# What does this patch of YajC ask of a binder?

## The surface to be covered

Our target is YajC from Blattabacterium cuenoti, an accessory subunit of the bacterial protein-export machinery.

Target sequence: MIRPQIKKQKIEKKFQENLKKGNHIVTNSGIHGRIIDITDHFCILETITGKIKLERNIISKELTQLRYNNNNIIDYDKENKK

The binder is a minibinder of 84 residues, and it begins as this.

Starting design: SARAMIRAIVKAGNAILDRAEELVRAGRKRDAIRVLENGAPAFADLIRRLEGTGDESPRMRMVLRHARIWSGLIQTMLNQVRAS

The predicted pose of the binder on its target:
Amino acid sequence: MIRPQIKKQKIEKKFQENLKKGNHIVTNSGIHGRIIDITDHFCILETITGKIKLERNIISKELTQLRYNNNNIIDYDKENKK
Amino acid sequence: SARAMIRAIVKAGNAILDRAEELVRAGRKRDAIRVLENGAPAFADLIRRLEGTGDESPRMRMVLRHARIWSGLIQTMLNQVRAS
């Protein structure tokens, strides 16, 4: 039986592991960009104002999915129906 | 319905951001600024209306959360383009 906090950590880890060059993402602060290089700890993000180097964990799963994967916006019904 | 409102918010917000990004990539910064400036008031107006209802249901809070997220994304991109 997985506690909700541990489930969120596993989902976040899987999102981080799947990040790769070419992905379009949004940072926690709302900055948009495309991954042009990525390592275990850092990424180089091409933004509309230029390239920036960021820690990998600043990439937001929630904002990225809302921006680029609209099929996930209905999780509210699953989380709040009870 | 809250689901329908959230879908509309996301669709409208994505369209605004997609168009602004396209314009910046084409070297058309002023046009991108215009798109972002023209799109932002609708979200501010929506937020004001929803807050004014006094509806504190979980569904309304989620609609407000999405409206605020997209309003912030539009403003962040506007600030970036203006500064570039």

Look first at the target. The patch to be covered has three kinds of ground. One is helical, where L66 offers a greasy face and R67 and E62 offer opposite charges. Another is a strand running through G30, I31 and H32, with I48 and T49 in a loop close by. The third is the stretch around I73 and Y76, near the chain's end.

The binder meets this patch with two helices. From helix 1, N14, L17, D18 and E21 gather around target R67, while I6 and V10 rest on I73. From helix 3, R65 pairs with target E62, H66, I69 and W70 cover L66, and L73, T76, M77 and Q80 run along the strand.

Structures and outcomes alike are computed here; nothing has been measured. In each trial, swaps are made to the working design, meaning the best-scoring version so far. Try to guess each answer before reading on.

## Around I48 and H32

Problem. In trial 1, the swap is V81L, near the end of binder helix 3. What does a slightly larger hydrophobic side chain do here?

Solution. Computed binding goes up, and V81L is carried forward. V81 only grazes target I48, whereas L81 sits firmly against it. M77 also reaches I48, and T76 adds contact with I31. The likely reason is size: leucine offers more greasy surface to an isoleucine.

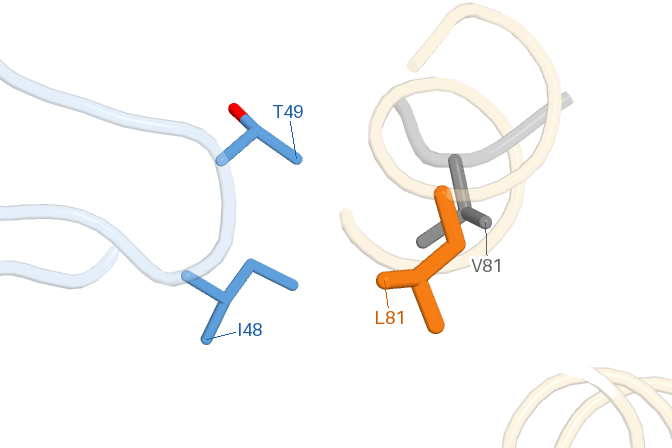
Close-up of V81L, with the old side chain in gray, the new one in orange, and target residues I48 and T49 in blue. Throughout, dashed lines are the polar contacts of just the one model drawn; the discussion ignores those that don't recur across predictions.

Problem. Trial 2 joins L17D + V24I + M77T, two swaps on helix 1 and one on helix 3. Can the interface take all three?

Solution. The trio is far inferior by the score, so the working design stays. Before the change, L17 lies on target R67, V24 touches I48 lightly, and M77 covers H32 and I48. Afterward the model no longer places the binder with confidence, so there are no new contacts to compare. Two of the swaps trade a hydrophobic side chain for a more polar one, which may matter, but the trial cannot say which swap does the harm.

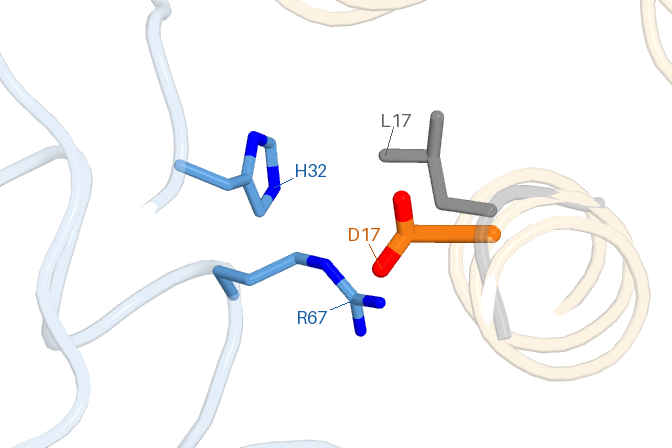
Close-up of L17D, laid onto the earlier design's pose, with target residues H32 and R67.

## The R67 corner and the G30 strand

Problem. Trial 3 is N14F, on helix 1. Does a large aromatic ring suit this position?

Solution. It is predicted to bind far worse, and N14 is kept. N14 hydrogen-bonds to target R67 and also lies against it. With F14 the predicted pose loses its certainty. Phenylalanine's side chain cannot hydrogen-bond as asparagine's does, which probably contributes.

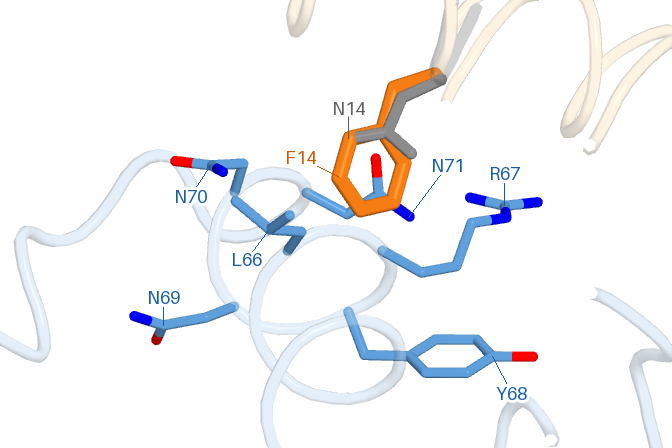
Close-up of N14F, laid onto the earlier design's pose, with target residues L66, R67, Y68, N69, N70 and N71.

Problem. Trial 4 is R19E + R59K + T76V. The first is on helix 1, the others on helix 3. What do a charge reversal, a like-for-like charge and a lost hydroxyl add up to?

Solution. The score hardly moves, and the working design is unchanged. Neither residue 19 nor residue 59 has a lasting contact with the target, before or after. V76 covers target G30 and I31 just as T76 does, and M62 picks up I74. Valine and threonine are close in size, which fits the steady contact.

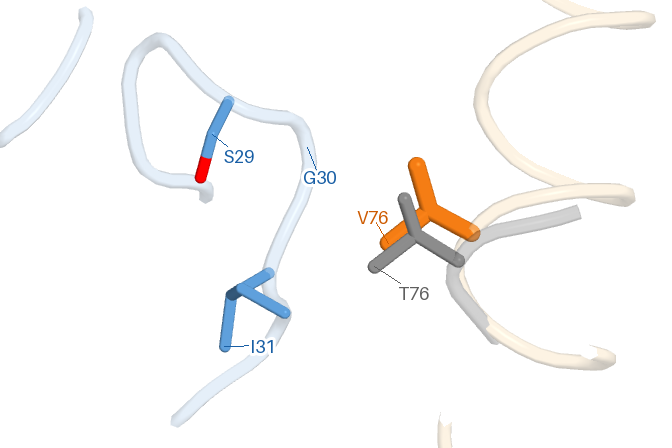
Close-up of T76V in trial 4, with target residues S29, G30 and I31.

Problem. Trial 5 keeps R59K + T76V but pairs them with R7Q, on helix 1. Does the new partner alter the picture?

Solution. Again there is no real difference in predicted binding, and nothing is carried forward. Residue 7 stays clear of the target as either arginine or glutamine. K59 now brushes target D77, and V76 holds G30 and I31 as before. Swaps at the edge of the contact, or ones that preserve it, seem to cost little.

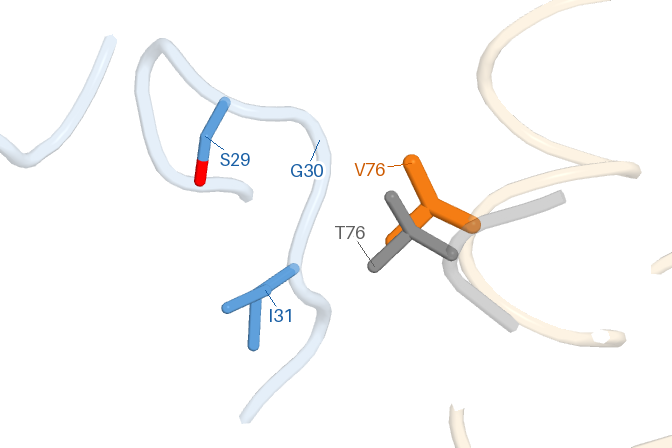
Close-up of T76V in trial 5, with target residues S29, G30 and I31.

Problem. Trial 6 is N14D + D18Q + L73Y. Helix 1 gains a negative charge at one position and gives one up at another, while helix 3 takes on a bulky ring. Where does that leave the score?

Solution. It falls far below the working design, which stands. The contacts at stake are N14's hydrogen bond to target R67, D18's salt bridge to the same arginine, and L73's cover over G30 and H32. None can be traced afterward, because the model has no settled pose to offer. Glutamine cannot form D18's salt bridge, a plausible part of the cost, but the three swaps are not separated here.

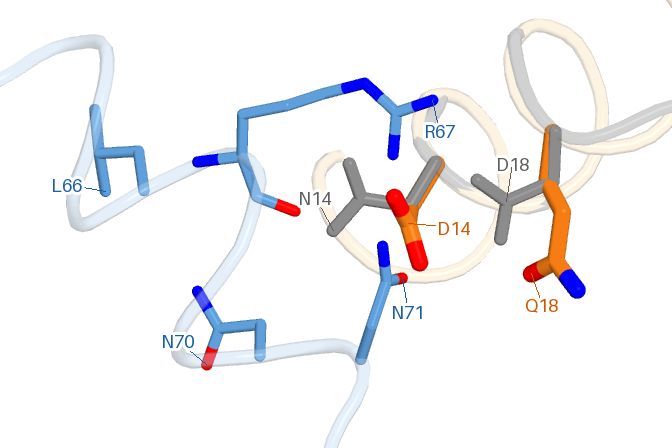
Close-up of N14D and D18Q, laid onto the earlier design's pose, with target residues L66, R67, N70 and N71.

## Along R67 and down to T49

Problem. Trial 7 is L17F, on helix 1. Both side chains are hydrophobic, so does the extra size pay?

Solution. The predicted effect is negative, though not among the largest, and L17 stays. F17 still lies on target R67 and even adds H32. Meanwhile M77 lets go of H32 and S84 lets go of T49. Perhaps the bulkier ring gains its own contact at its neighbors' expense.

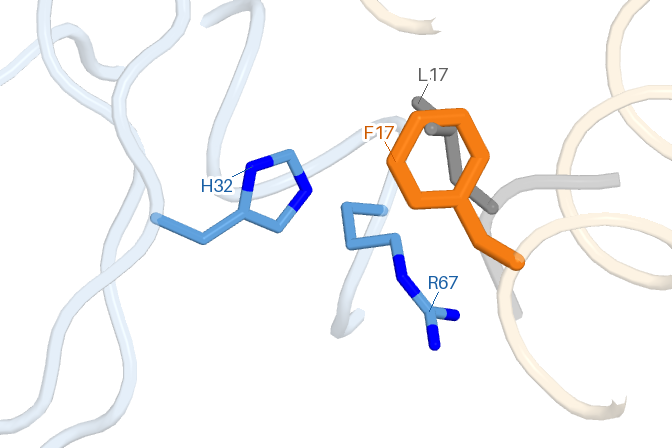
Close-up of L17F, with target residues H32 and R67.

Problem. Trial 8 is E21Q, also on helix 1. What happens when the charge goes but the length stays?

Solution. Predicted binding is about the same, and E21 is retained. The salt bridge to target R67 becomes a hydrogen bond to the same residue, and M62 settles on Y76. Glutamine matches glutamate in size and stays polar, which may be enough here.

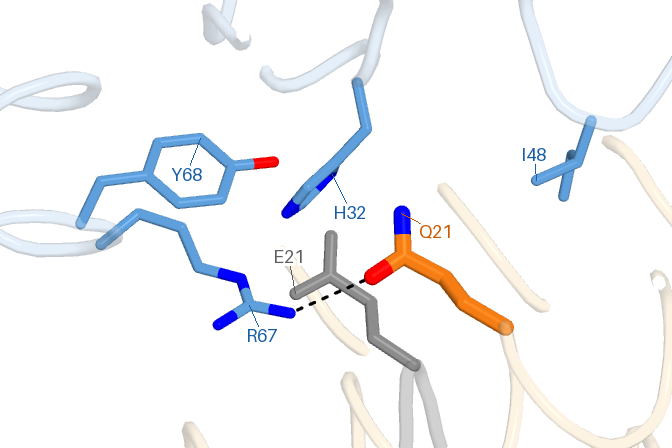
Close-up of E21Q, with target residues H32, I48, R67 and Y68.

Problem. Trial 9 is D18E + Q80L + S84K. Helix 1 keeps its charge on a longer arm, helix 3 turns greasier, and the tail gains a positive charge. Is this a fair exchange?

Solution. By the score it is far inferior, and none of it is kept. In the working design D18 pairs with target R67, Q80 skims residues 31 and 47 to 49, and S84 rests on T49. The new arrangement is not predicted with any confidence. Since D18E preserves the charge, charge alone does not explain the drop, and the trial leaves all three swaps under suspicion.

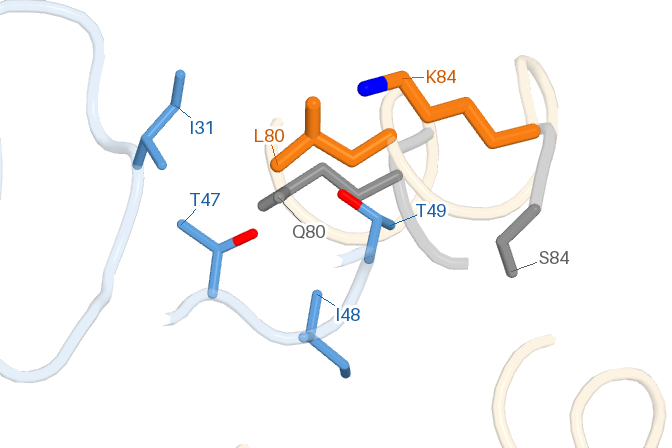
Close-up of Q80L and S84K, with target residues I31, T47, I48 and T49.

Problem. Trial 10 is N14D alone, a swap already seen in company. Is a negative charge welcome beside target R67?

Solution. No: computed binding goes down sharply, and N14 remains. N14's contacts with R67 give way to an uncertain pose. The result surprises, because an acid near an arginine ought to attract it, and the contacts do not explain the loss. What F14 and D14 share is the absence of asparagine's neutral amide. This swap is also enough by itself to account for a collapse like that of trial 6, so D18Q and L73Y remain unjudged.

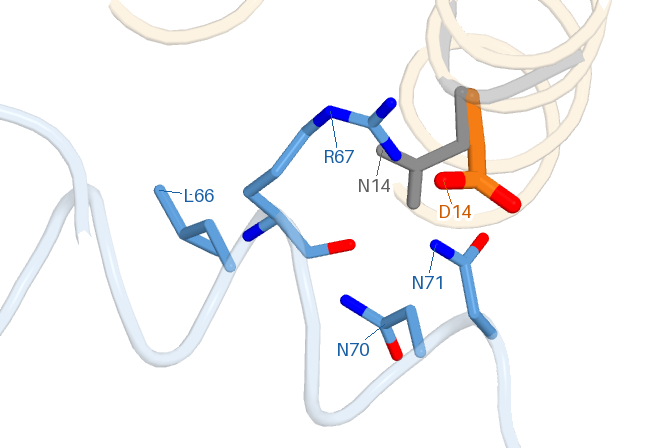
Close-up of N14D, laid onto the earlier design's pose, with target residues L66, R67, N70 and N71.

Problem. Trial 11 is R65H + Q80S + L81T, all on helix 3. Can this helix manage with smaller side chains?

Solution. The trio scores far below the working design and is dropped. R65 has a salt bridge with target E62, Q80 grazes the strand and loop, and L81 covers I48. All of that becomes unreadable once the pose is in doubt. Histidine is mostly uncharged at neutral pH, so a weaker pull on E62 is one possible reason among three.

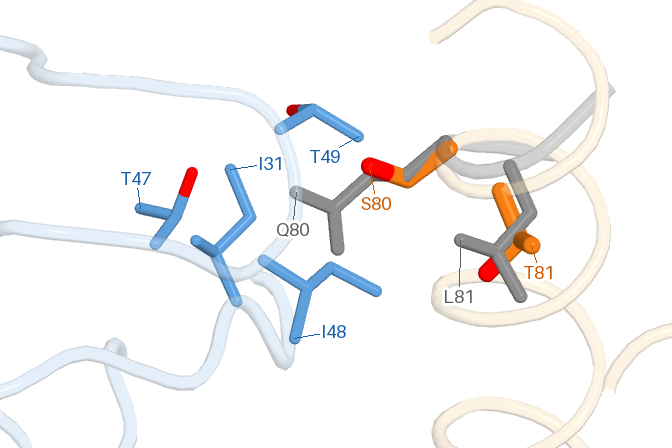
Close-up of Q80S and L81T, laid onto the earlier design's pose, with target residues I31, T47, I48 and T49.

Problem. Trial 12 is E21D. This time the charge stays and the side chain shortens. Which matters more?

Solution. This version is predicted to bind far worse, so E21 stays. D21 still makes the salt bridge with target R67, yet M77 loses I48 and S84 loses T49. Set beside the harmless E21Q, this suggests that length counts for more than charge, although the lost contacts seem modest for so large a drop.

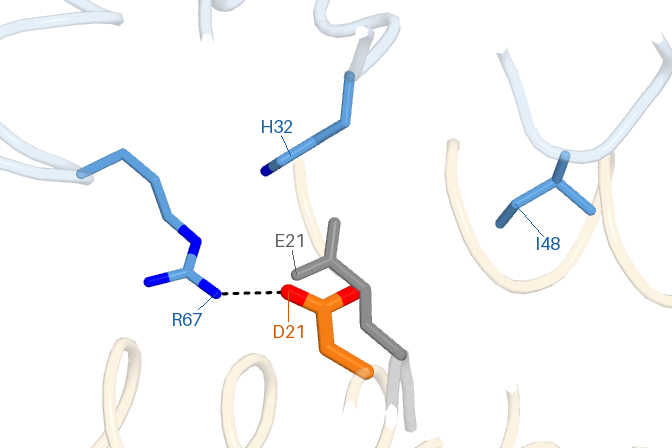
Close-up of E21D, with target residues H32, I48 and R67.

## The stretch from I73 to D77

Problem. Trial 13 is R3H + R19E + W70F. Two swaps are on helix 1, and one on helix 3 trims a large aromatic to a smaller one. What does the set do?

Solution. It is superior by the score, and all three swaps join V81L in the working design. R3 has no lasting contact, but H3 lies on target I73 and D75, its side chain hydrogen-bonds to the backbone of I74, and its own backbone bonds to D77. S1 and the backbone of A2 also bond to D77, and I6 reaches Y76. F70 keeps L66 but gives up R67, T76 loses I31, and M77 loses I48. Residue 19 still touches nothing steadily. Histidine's flat, polar ring may suit this mixed ground, but the gain belongs to the set.

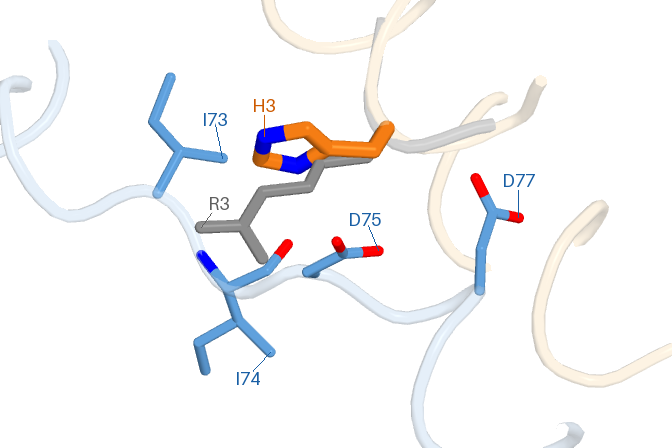
Close-up of R3H, with the old binder laid onto the new pose and target residues I73, I74, D75 and D77.

Problem. Trial 14 is H3R + R59K + L81I. It undoes one recent swap and adjusts two positions on helix 3. How much rides on them?

Solution. Very little: the score stays level, and the working design keeps H3, R59 and L81. That is striking, because the contacts of H3 with the target vanish, as do those of S1 and A2 with D77 and of I6 with Y76. R59, which now pairs with D77 and lies on Y76 and N80, also loses its hold when it becomes lysine. I81 still covers I48, and T76 returns to G30. The contacts do not explain the level score; they do leave R3H's share of the earlier gain in doubt.

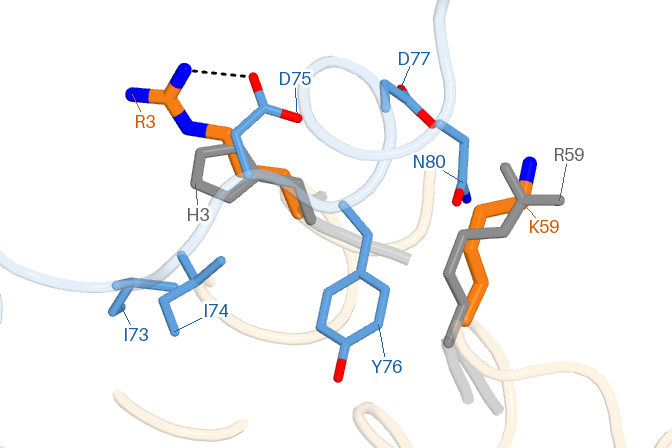
Close-up of H3R and R59K, with target residues I73, I74, D75, Y76, D77 and N80.

## E62, R67 and the strand again

Problem. Trial 15 is R65L, on helix 3. Can a greasy side chain stand in for a charged one?

Solution. The predicted effect is strongly negative, and R65 is kept. Its salt bridge with target E62 is the contact at risk, and with L65 the model cannot settle on a pose. Leucine has no charge to offer a glutamate, the simplest reading of the loss.

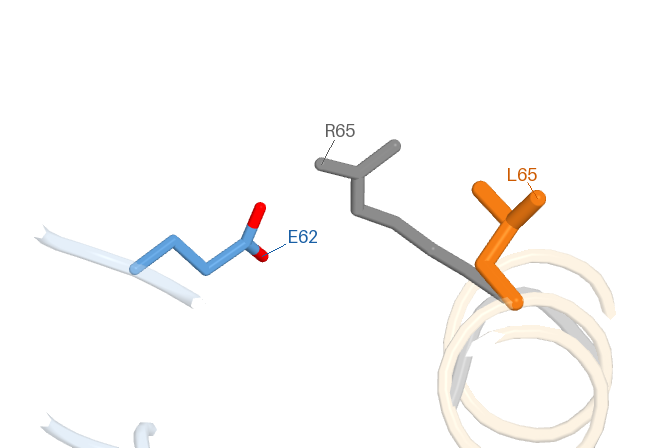
Close-up of R65L, laid onto the earlier design's pose, with target residue E62.

Problem. Trial 16 is D18S + R59F + L73I. Two charges go, and one hydrophobic side chain changes shape. Does the interface hold?

Solution. It scores far below the working design, and all three swaps are dropped. D18's salt bridge to target R67, R59's to D77, and L73's place on G30 and H32 are all put at risk, and no dependable pose replaces them. Neither serine nor phenylalanine can form a salt bridge, which may be part of it, but no single swap can be blamed.

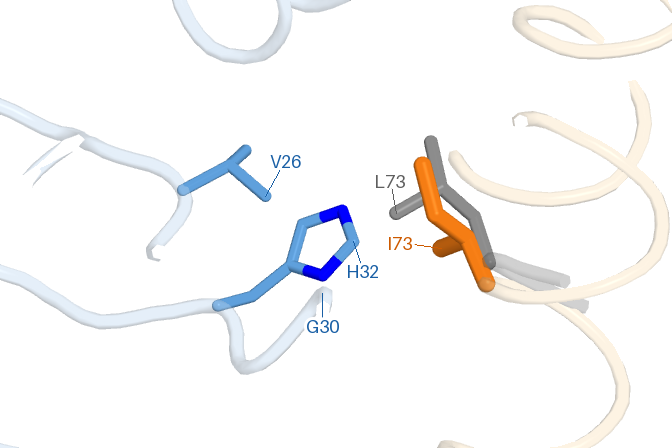
Close-up of L73I, laid onto the earlier design's pose, with target residues V26, G30 and H32.

Problem. Trial 17 is N14M + L17E + E21L, all on helix 1. What if the greasy and polar positions facing target R67 trade character?

Solution. Computed binding goes down by a wide margin, and the working design stands. In it, N14 hydrogen-bonds to R67 and to the backbone of L66, L17 lies on R67, and E21 pairs with R67. The altered helix gets no trustworthy pose. M14 and L21 cannot replace those polar contacts, a likely part of the loss, though the shares cannot be divided.

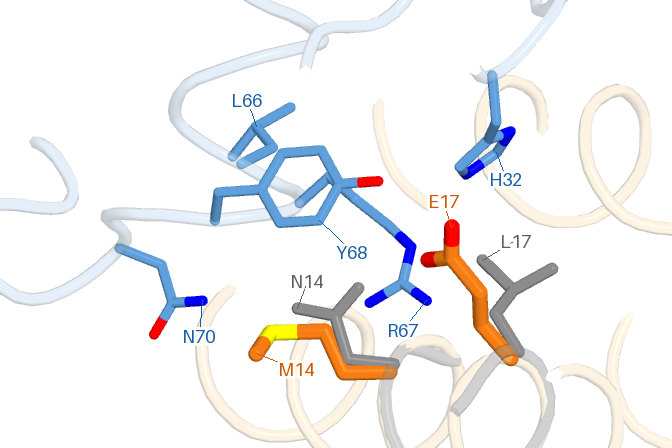
Close-up of N14M and L17E, laid onto the earlier design's pose, with target residues H32, L66, R67, Y68 and N70.

The best design is therefore the one reached in trial 13, carrying V81L, R3H, R19E and W70F.

Final design: SAHAMIRAIVKAGNAILDEAEELVRAGRKRDAIRVLENGAPAFADLIRRLEGTGDESPRMRMVLRHARIFSGLIQTMLNQLRAS

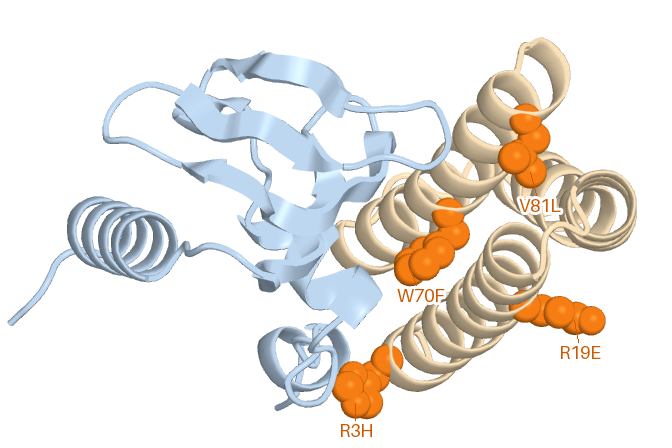
The whole final complex, with the target in pale blue, the binder in pale orange, and the side chains that differ from the start as orange spheres.

## What this target wants from a binder

The predictions favor a helix 1 that treats target R67 with care. Position 14 wants asparagine: phenylalanine and aspartate each fail alone, and methionine fails in company. Position 17 favors leucine, since phenylalanine is worse and acids appear only in failed sets. Position 21 wants the length of glutamate or glutamine, and the shorter aspartate is best avoided. Aspartate at position 18 is the safe choice, though its replacements were never tried alone.

On helix 3, arginine at position 65 should stay to face target E62. Position 81 favors a hydrophobic side chain against I48: leucine improves on valine, and isoleucine appears in a set that holds level. Position 76 accepts threonine or valine over G30 and I31. Leucine at 73 and methionine at 77 are sensible to keep along the strand, but their swaps came only in failed groups.

Near I73 to D77, the lesson is looser. Histidine at position 3 brings many modelled contacts, yet a set that removes them scores the same. Phenylalanine at 70 belongs to the improved set without having been isolated. Positions 7 and 19, away from the target, look free to vary.